# Replacements in a minibinder against a UspA domain-containing protein

The target is a UspA domain-containing protein from Acetobacteraceae.

Target sequence: MRLLVPSDGSSTAQRAVAFALWLAQDRPTASIVLLNVQNRETLGLSDIDVATENERDLAERQSAKALHGAIKACEEAGIRFEVRSEFGPIGETIERVARDVQPDQIVMGTRGLGRVTGMLFGSTATGVVHRAHVPVTLVRPGMRLPEGARPGRPRNQGTARP

Starting binder sequence: MPVARLLEILRARPRKTPSVSVVEIGGIVHVSFLVEDPDDPSRWRTVNVPFPADDDDVPMDTEEDLEELARELLRLVGEQ

This is the structural model for those sequences.
């Protein structure tokens, strides 16, 4: 099982990471690809190309900041993972990486760092769903995971062993 | 009952309802929608929206949230 998990460092993205880890638990061959995408908009830069030598450094710093919580979560879970930092249009870049990595699914938040009151789906989530060739799991804000519950284990298995 | 309410909203629409499956595994209710590949109509994929199985006790979503979710899902997946 290989999961592609885009993260922008938002609380919703961190929920998506937690859900991906929950899906992958008890799977020794499971792996996660953590992906962050930066562009001039996410860096707060204009469309004018006036700071090109600093743009790469800024993108690297913002990507590391965005992925810090996700990396820590994967390390604490003891799961195999890799990190991808990319530059470009967010939805297109996620799909391009999905074609390269060949994940079993994309697991992502419905919202990013941008705030749109009363909107459930952000433009990134919409763009990924429209482009993706693989299953997409959309994790909403505040998604709760049951304590002790495990993927692939029906509630009524009839066996409880410490 | 957010999942039951979501399905009720989706089925009340006057146009074609997308293929949907609901499976509870490990305390999570997986709501999955079948979506045509945008570049290849012979290929299919899923869009999955998980819900906590205890959502009746501690609701995640308001009625307005569920209506918005239904509209967005139908817009994204219901044209199949």
């Amino acid at each position: 099982m290989r999961l592609l998990v885009p993260s922008d460092g938002s609380s919703t993205a961190q929920r998506a990471v937690a859900f991906a880890l929950w899906l992958a638990q008890d799977r020794p061959t499971a792996s996660i690809v953590l992906l962050n995408v930066q562009n001039r908009e996410t860096l707060g830069l204009s469309d004018i190309d006036v700071a090109t030598e600093n743009e790469r450094d800024l993108a690297e710093r913002q990507s590391a900041k965005a992925l810090h919580g996700a990396i820590k979560a994967c390390e604490e879970a003891g799961i195999r993972f890799e990190v991808r930092s990319e530059f470009g249009p967010i939805g297109e870049t996620i799909e391009r990486v999905a074609r390269d990595v060949q994940p079993d699914q994309i697991v992502m938040g419905t919202r990013g760092l941008g705030r749109v009151t009363g909107m459930l789906f952000g433009s990134t989530a919409t763009g990924v769903v429209h482009r993706a060739h693989v299953p997409v799991t959309l994790v909403r804000p505040g998604m709760r995971l049951p304590e002790g519950a495990r993927p692939g284990r029906p509630r009524n298995q009839g066996t409880a062993r410490p | 009952m957010p999942v039951a309410r979501l399905l009720e909203i989706l089925r009340a629409r006057p146009r074609k309802t997308p293929s949907v499956s609901v499976v509870e595994i490990g305390g999570i209710v997986h709501v999955s929608f079948l979506v045509e590949d945008p570049d290849d109509p012979s290929r299919w994929r899923t869009v999955n929206v998980p819900f906590p199985a205890d959502d009746d006790d501690v609701p995640m979503d308001t009625e307005e949230d569920l209506e918005e979710l239904a509209r967005e899902l139908l817009r994204l997946v219901g044209e199949q």

All structures and outcomes here come from computed models of the complex, not from measurements.

## p.Asp39Leu/p.Glu72Asp

The starting design is the first template, the running best against which each variant is compared. Its loop residue Asp39 rests on target His133, and its helix residue Glu72 on target Phe121.

The variant is a poorer predicted binder. Leu39 only grazes target Arg99, while Asp72 meets target Leu120 and Phe121. Weaker contact around His133 may contribute, but the two replacements cannot be separated.

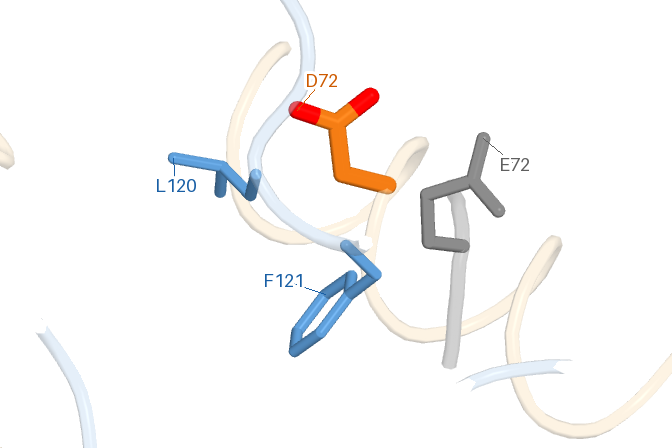
Close-up of p.Glu72Asp with target Leu120 and Phe121, showing the old side chain in gray, the new one in orange and target residues in blue. Throughout, dashed lines are the polar contacts of just the one model drawn; some don't hold up in repeat predictions, and the text doesn't count them.

## p.Pro52Leu

Pro52, in the binder's third strand, lies against target Met143 and Arg144.

Leucine here makes a poorer predicted binder. It keeps only the Arg144 contact, and binder Asp37 and Asp39 lose their contacts with target His133. The bulkier side chain may fit this target loop less well than the compact ring.

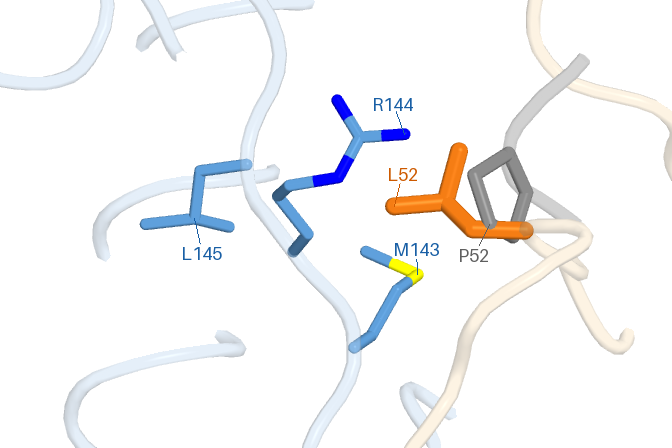
The p.Pro52Leu site with target Met143, Arg144 and Leu145.

## p.Phe51Leu

In the same binder strand, Phe51 leans on target Arg140.

The result is a comparable predicted binder, and the template stays. The pose shifts: Leu51 makes a backbone hydrogen bond to Arg140, and binder Ile25 takes over from Ile28 at target Phe19. The aromatic ring appears dispensable.

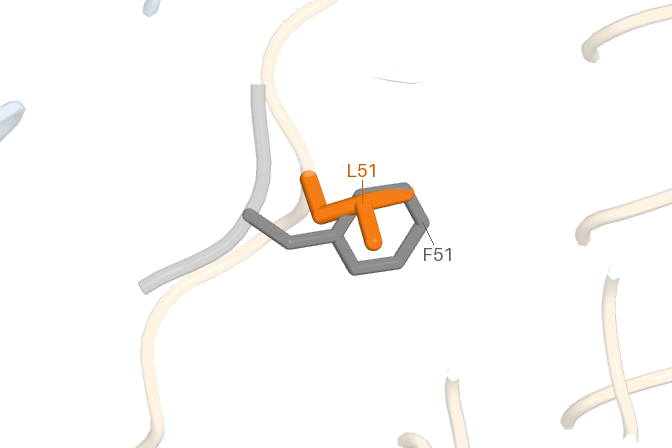
View of p.Phe51Leu, with the old binder overlaid on the new pose and no target residue near enough to draw.

## p.Leu76Lys

Leu76, on the binder's second helix, sits against target Phe121, Thr126 and Val129.

This variant is a much poorer predicted binder. Its placement on the target is too uncertain to assign contacts. A likely explanation is the cost of burying a charged group in a largely nonpolar patch.

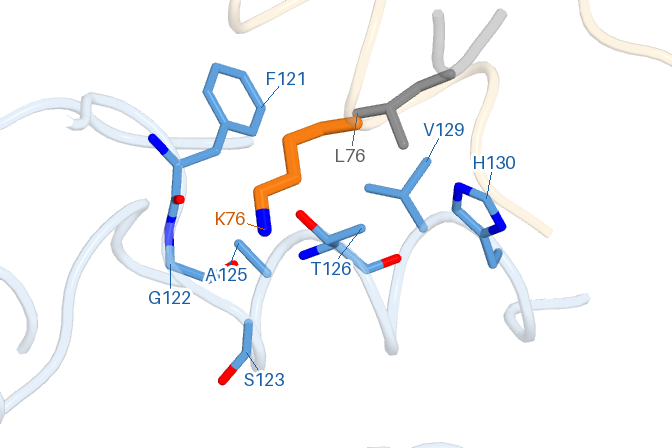
The p.Leu76Lys variant overlaid on the template's pose, with target residues including Phe121, Thr126, Val129 and His130.

## p.Pro50Ile

Binder Pro50, in the third strand, touches target Phe19, Thr137 and Met143.

The variant is neither a better nor a poorer predicted binder, and is not kept. In a shifted pose, Ile50 retains those contacts and forms backbone hydrogen bonds with target Leu138 and Arg140, helped by the amide hydrogen that proline lacks. Binder Ile28 loses target Phe19 and Trp22, which may offset the extra strand pairing.

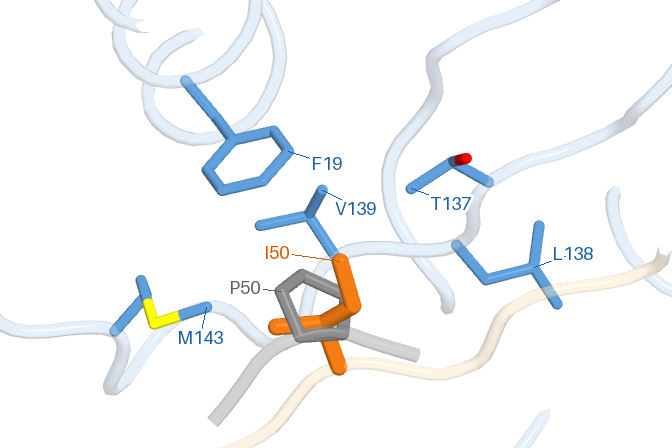
Close-up of p.Pro50Ile with target Phe19, Thr137, Leu138, Val139 and Met143.

## p.Pro52Gln

A polar side chain now replaces binder Pro52, the neighbor of target Met143 and Arg144.

A poorer predicted binder results. Gln52 keeps both contacts and adds a hydrogen bond to the Arg144 backbone, yet binder Asp37 and Asp39 again lose target His133. The local contacts do not explain the decline, though both leucine and glutamine are larger than proline.

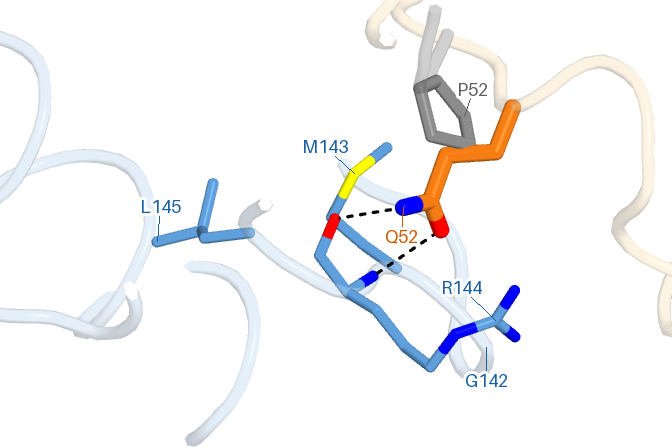
The p.Pro52Gln site beside target Gly142, Met143, Arg144 and Leu145.

## p.Phe51Ile

Binder Phe51, which contacts target Arg140, becomes a beta-branched residue.

This gives an equivalent predicted binder, leaving the template in place. Ile51 hardly reaches Arg140, and the pose shifts with the same contact changes elsewhere as for leucine. The side chain at this position seems to contribute little.

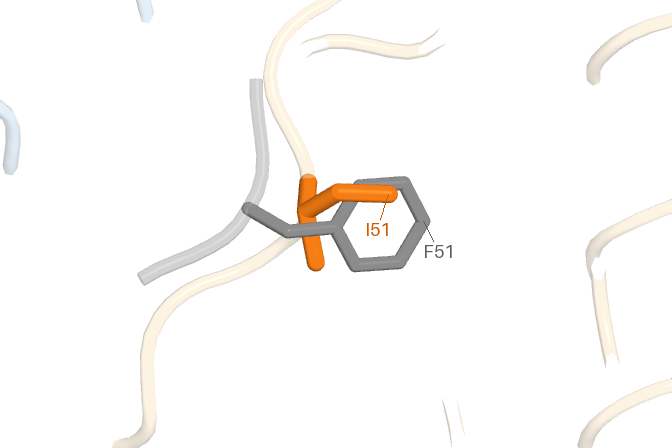
View of p.Phe51Ile, with the old binder overlaid on the new pose and no target residue in drawing range.

## p.Pro38Tyr/p.Leu69Ile

The binder's loop residue Pro38 touches target His130 and Arg131, and its helix residue Leu69 covers target Leu120, Phe121 and Arg140.

Together the replacements yield a much poorer predicted binder. Tyr38 keeps only Arg131, and Ile69 merely brushes Leu120. Packing thins at both sites, so either or both could be responsible.

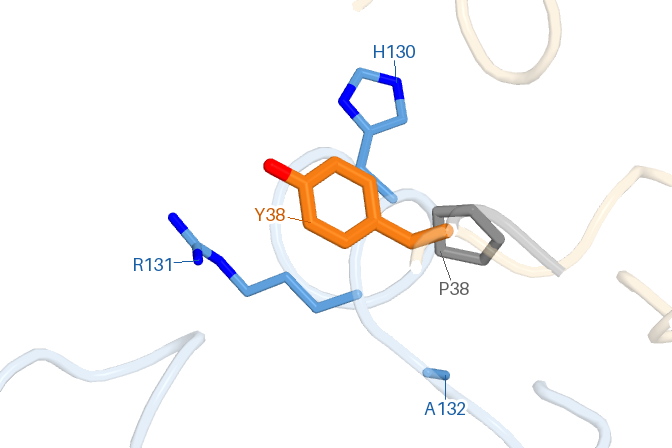
Close-up of p.Pro38Tyr with target His130, Arg131 and Ala132.

## p.Val49Trp

Val49, in the binder's third strand, contacts target Arg140.

With tryptophan, the design is a poorer predicted binder. Trp49 spreads over target Thr110, Phe121, Leu138 and Arg140, but binder Leu69 loses Leu120 and Phe121, and binder Phe51 loses Arg140. The large ring probably crowds out its neighbors.

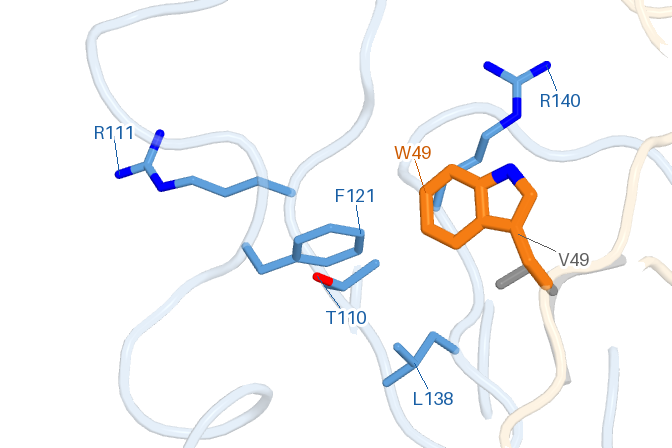
The p.Val49Trp site with target Thr110, Arg111, Phe121, Leu138 and Arg140.

## p.Pro50Phe/p.Leu76Val

Binder Pro50 touches target Phe19, Thr137 and Met143, while binder Leu76 touches target Phe121, Thr126 and Val129.

The pair makes a better predicted binder, which becomes the template. The pose shifts, and Phe50 keeps proline's contacts while pairing its backbone with target Leu138 and Arg140. Val76 gives up Val129 but makes a backbone hydrogen bond to target His130, and binder Asp55 and Asp57 form salt bridges with Arg140.

Ile50 brought the same pairing and salt bridges without a gain. The aromatic ring, the smaller residue at 76 or their combination may therefore make the difference.

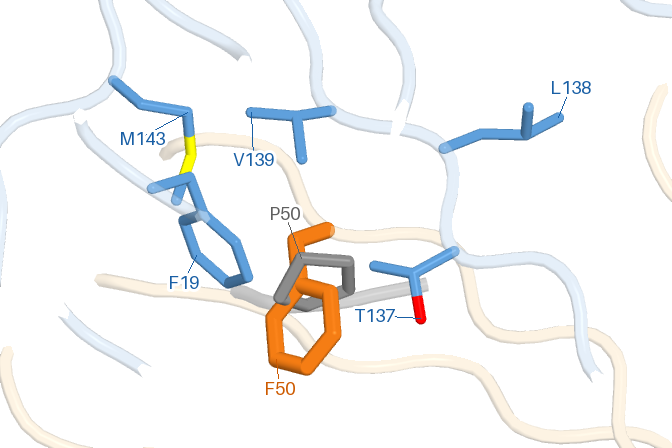
Close-up of p.Pro50Phe with target Phe19, Thr137, Leu138, Val139 and Met143.

## p.Gln80Ala

Gln80, the binder's last residue, has no persistent contact with the target.

The variant is a similar predicted binder and is not carried forward. Ala80 also stays clear of the target, which probably explains the tolerance, although binder Arg75 gains a hydrogen bond to the backbone of target Phe121.

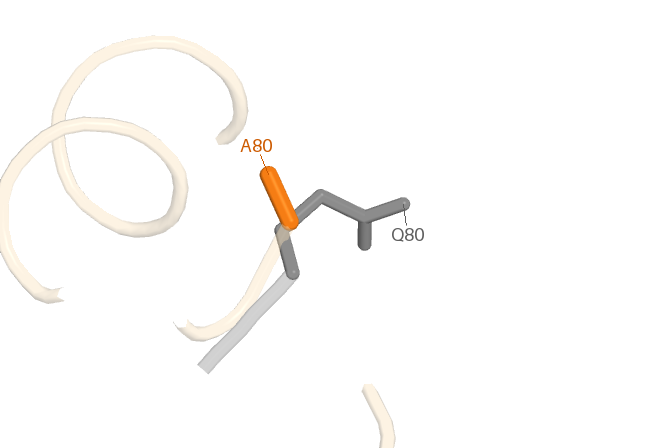
View of p.Gln80Ala, with no target residue close enough to show.

## p.Asp39Glu

In the current template, binder Asp39 has no stable partner on the target.

Lengthening it gives an equally good predicted binder, so aspartate stays. Glu39 forms a salt bridge with target Arg99, but such a pair may be worth little if water competes for both charges.

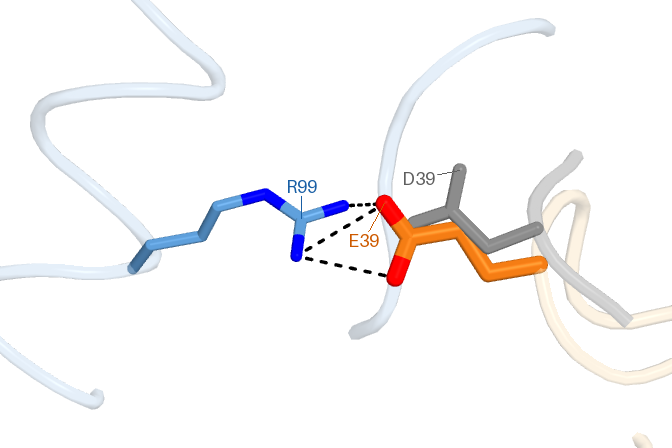
The p.Asp39Glu site with target Arg99.

## p.Ile28Asn

Ile28, in the binder's second strand, now rests on target Met143 and Pro146.

Asparagine produces a better predicted binder, and this variant is the new template. Asn28 packs against Met143 and target Arg144 and hydrogen-bonds to the Arg144 backbone, while binder Asp54 gains a salt bridge with that arginine. Position 28 had already lost target Phe19 and Trp22 when the pose shifted, so a polar amide plausibly suits its remaining loop neighbors better.

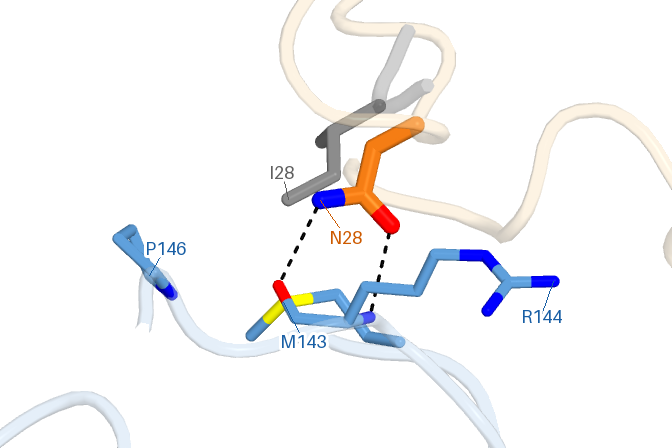
Close-up of p.Ile28Asn with target Met143, Arg144 and Pro146.

## p.Asp55Glu/p.Glu72Tyr

The binder's loop residue Asp55 forms a salt bridge with target Arg140, and its Glu72 lies on target Leu120 and Phe121.

This combination is a much poorer predicted binder. Glu55 only skims target Arg140 and Pro141, and binder Asp57 also loses its salt bridge. Tyr72 contacts target Met119 and Leu120 but not Phe121. Disruption at Arg140, Phe121 or both could account for the drop.

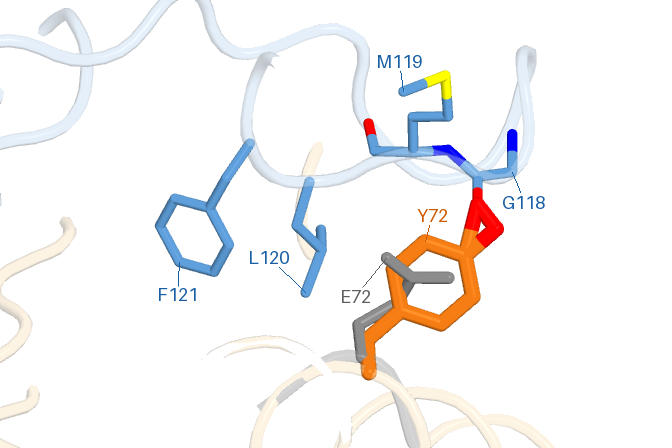
The p.Glu72Tyr site with target Gly118, Met119, Leu120 and Phe121.

## p.Pro52Ala/p.Val76Leu

Binder Pro52 now touches target Gly142 and Met143. Binder Val76 contacts target Phe121 and Thr126, with a backbone hydrogen bond to His130.

The variant is about as good a predicted binder as the template, which is retained. Ala52 scarcely touches the loop. Leu76 adds target Val129 and Leu138, while binder Arg75 and Gly78 lose their backbone bonds to His130. Valine thus seems inessential in this background, though the two replacements could mask each other.

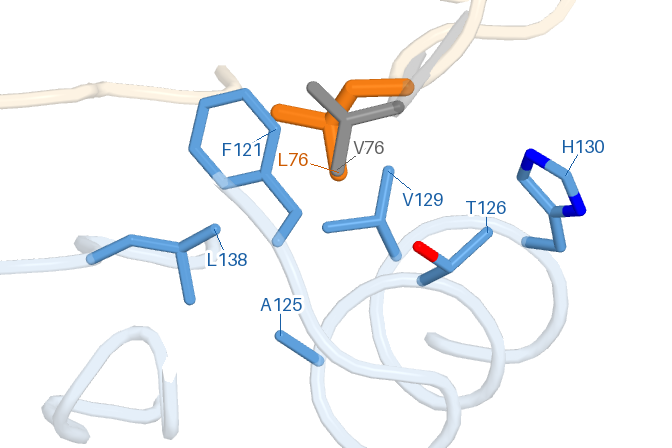
Close-up of p.Val76Leu with target residues including Phe121, Thr126, Val129, His130 and Leu138.

## p.Asp39Glu/p.Pro52Ala

In this template, binder Asp39 already forms a salt bridge with target Arg99, and binder Pro52 sits on target Gly142 and Met143.

Again the outcome is a comparable predicted binder, and the template stands. Glu39 preserves the salt bridge, and Ala52 makes only marginal contact. Position 52 appears to accept a smaller residue more readily than the larger ones tried in the starting design.

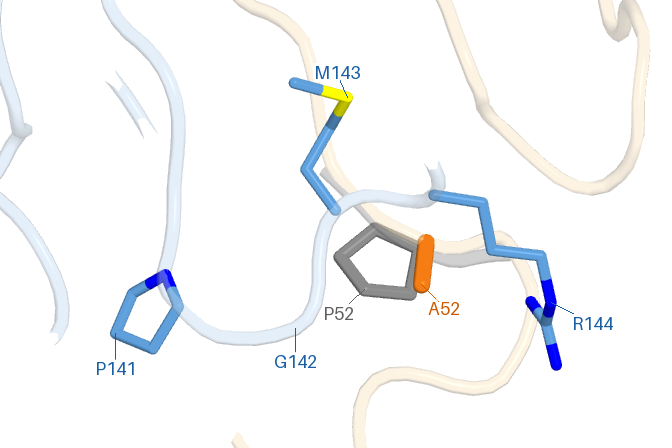
The p.Pro52Ala site with target Pro141, Gly142, Met143 and Arg144.

## The final design and what the target favors

The best design carries p.Ile28Asn/p.Pro50Phe/p.Leu76Val. It is a much better predicted binder than the starting design, with a confidently modelled interface.

Final binder sequence: MPVARLLEILRARPRKTPSVSVVEIGGNVHVSFLVEDPDDPSRWRTVNVFFPADDDDVPMDTEEDLEELARELLRVVGEQ

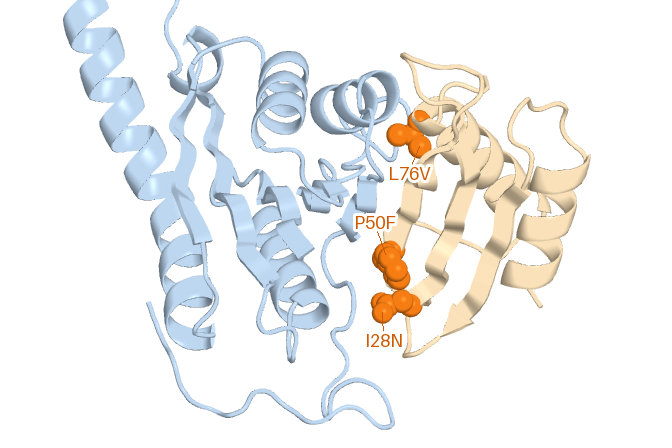
The whole final complex, with the target in pale blue, the binder in pale orange and side chains that differ from the start as orange spheres.

The predictions favor a binder strand that pairs with target Val136, Leu138 and Arg140 through the backbones of Thr46, Asn48 and Phe50. The best design has a modest side chain at 49 and an aromatic one at 50, against target Phe19, although Phe50 was never tested alone. Binder position 51 tolerates several hydrophobic residues.

Around target Phe121, the models favor nonpolar helix residues, with Leu73 and either valine or leucine at 76. At target Arg140 and Arg144, the favored arrangement is polar: binder Asp55 and Asp57 pair with the former, while Asp54 and the amide of Asn28 engage the latter. Binder Arg45 hydrogen-bonds to the backbone of target Val129 and Ala132, though it was never varied.

The predictions argue against lysine at binder position 76, tryptophan at 49 and large side chains at 52. Changes at 38 with 69, and at 72 with 39 or 55, also fared poorly, without any one replacement being isolated. Extra contacts often brought no predicted gain when others were lost elsewhere.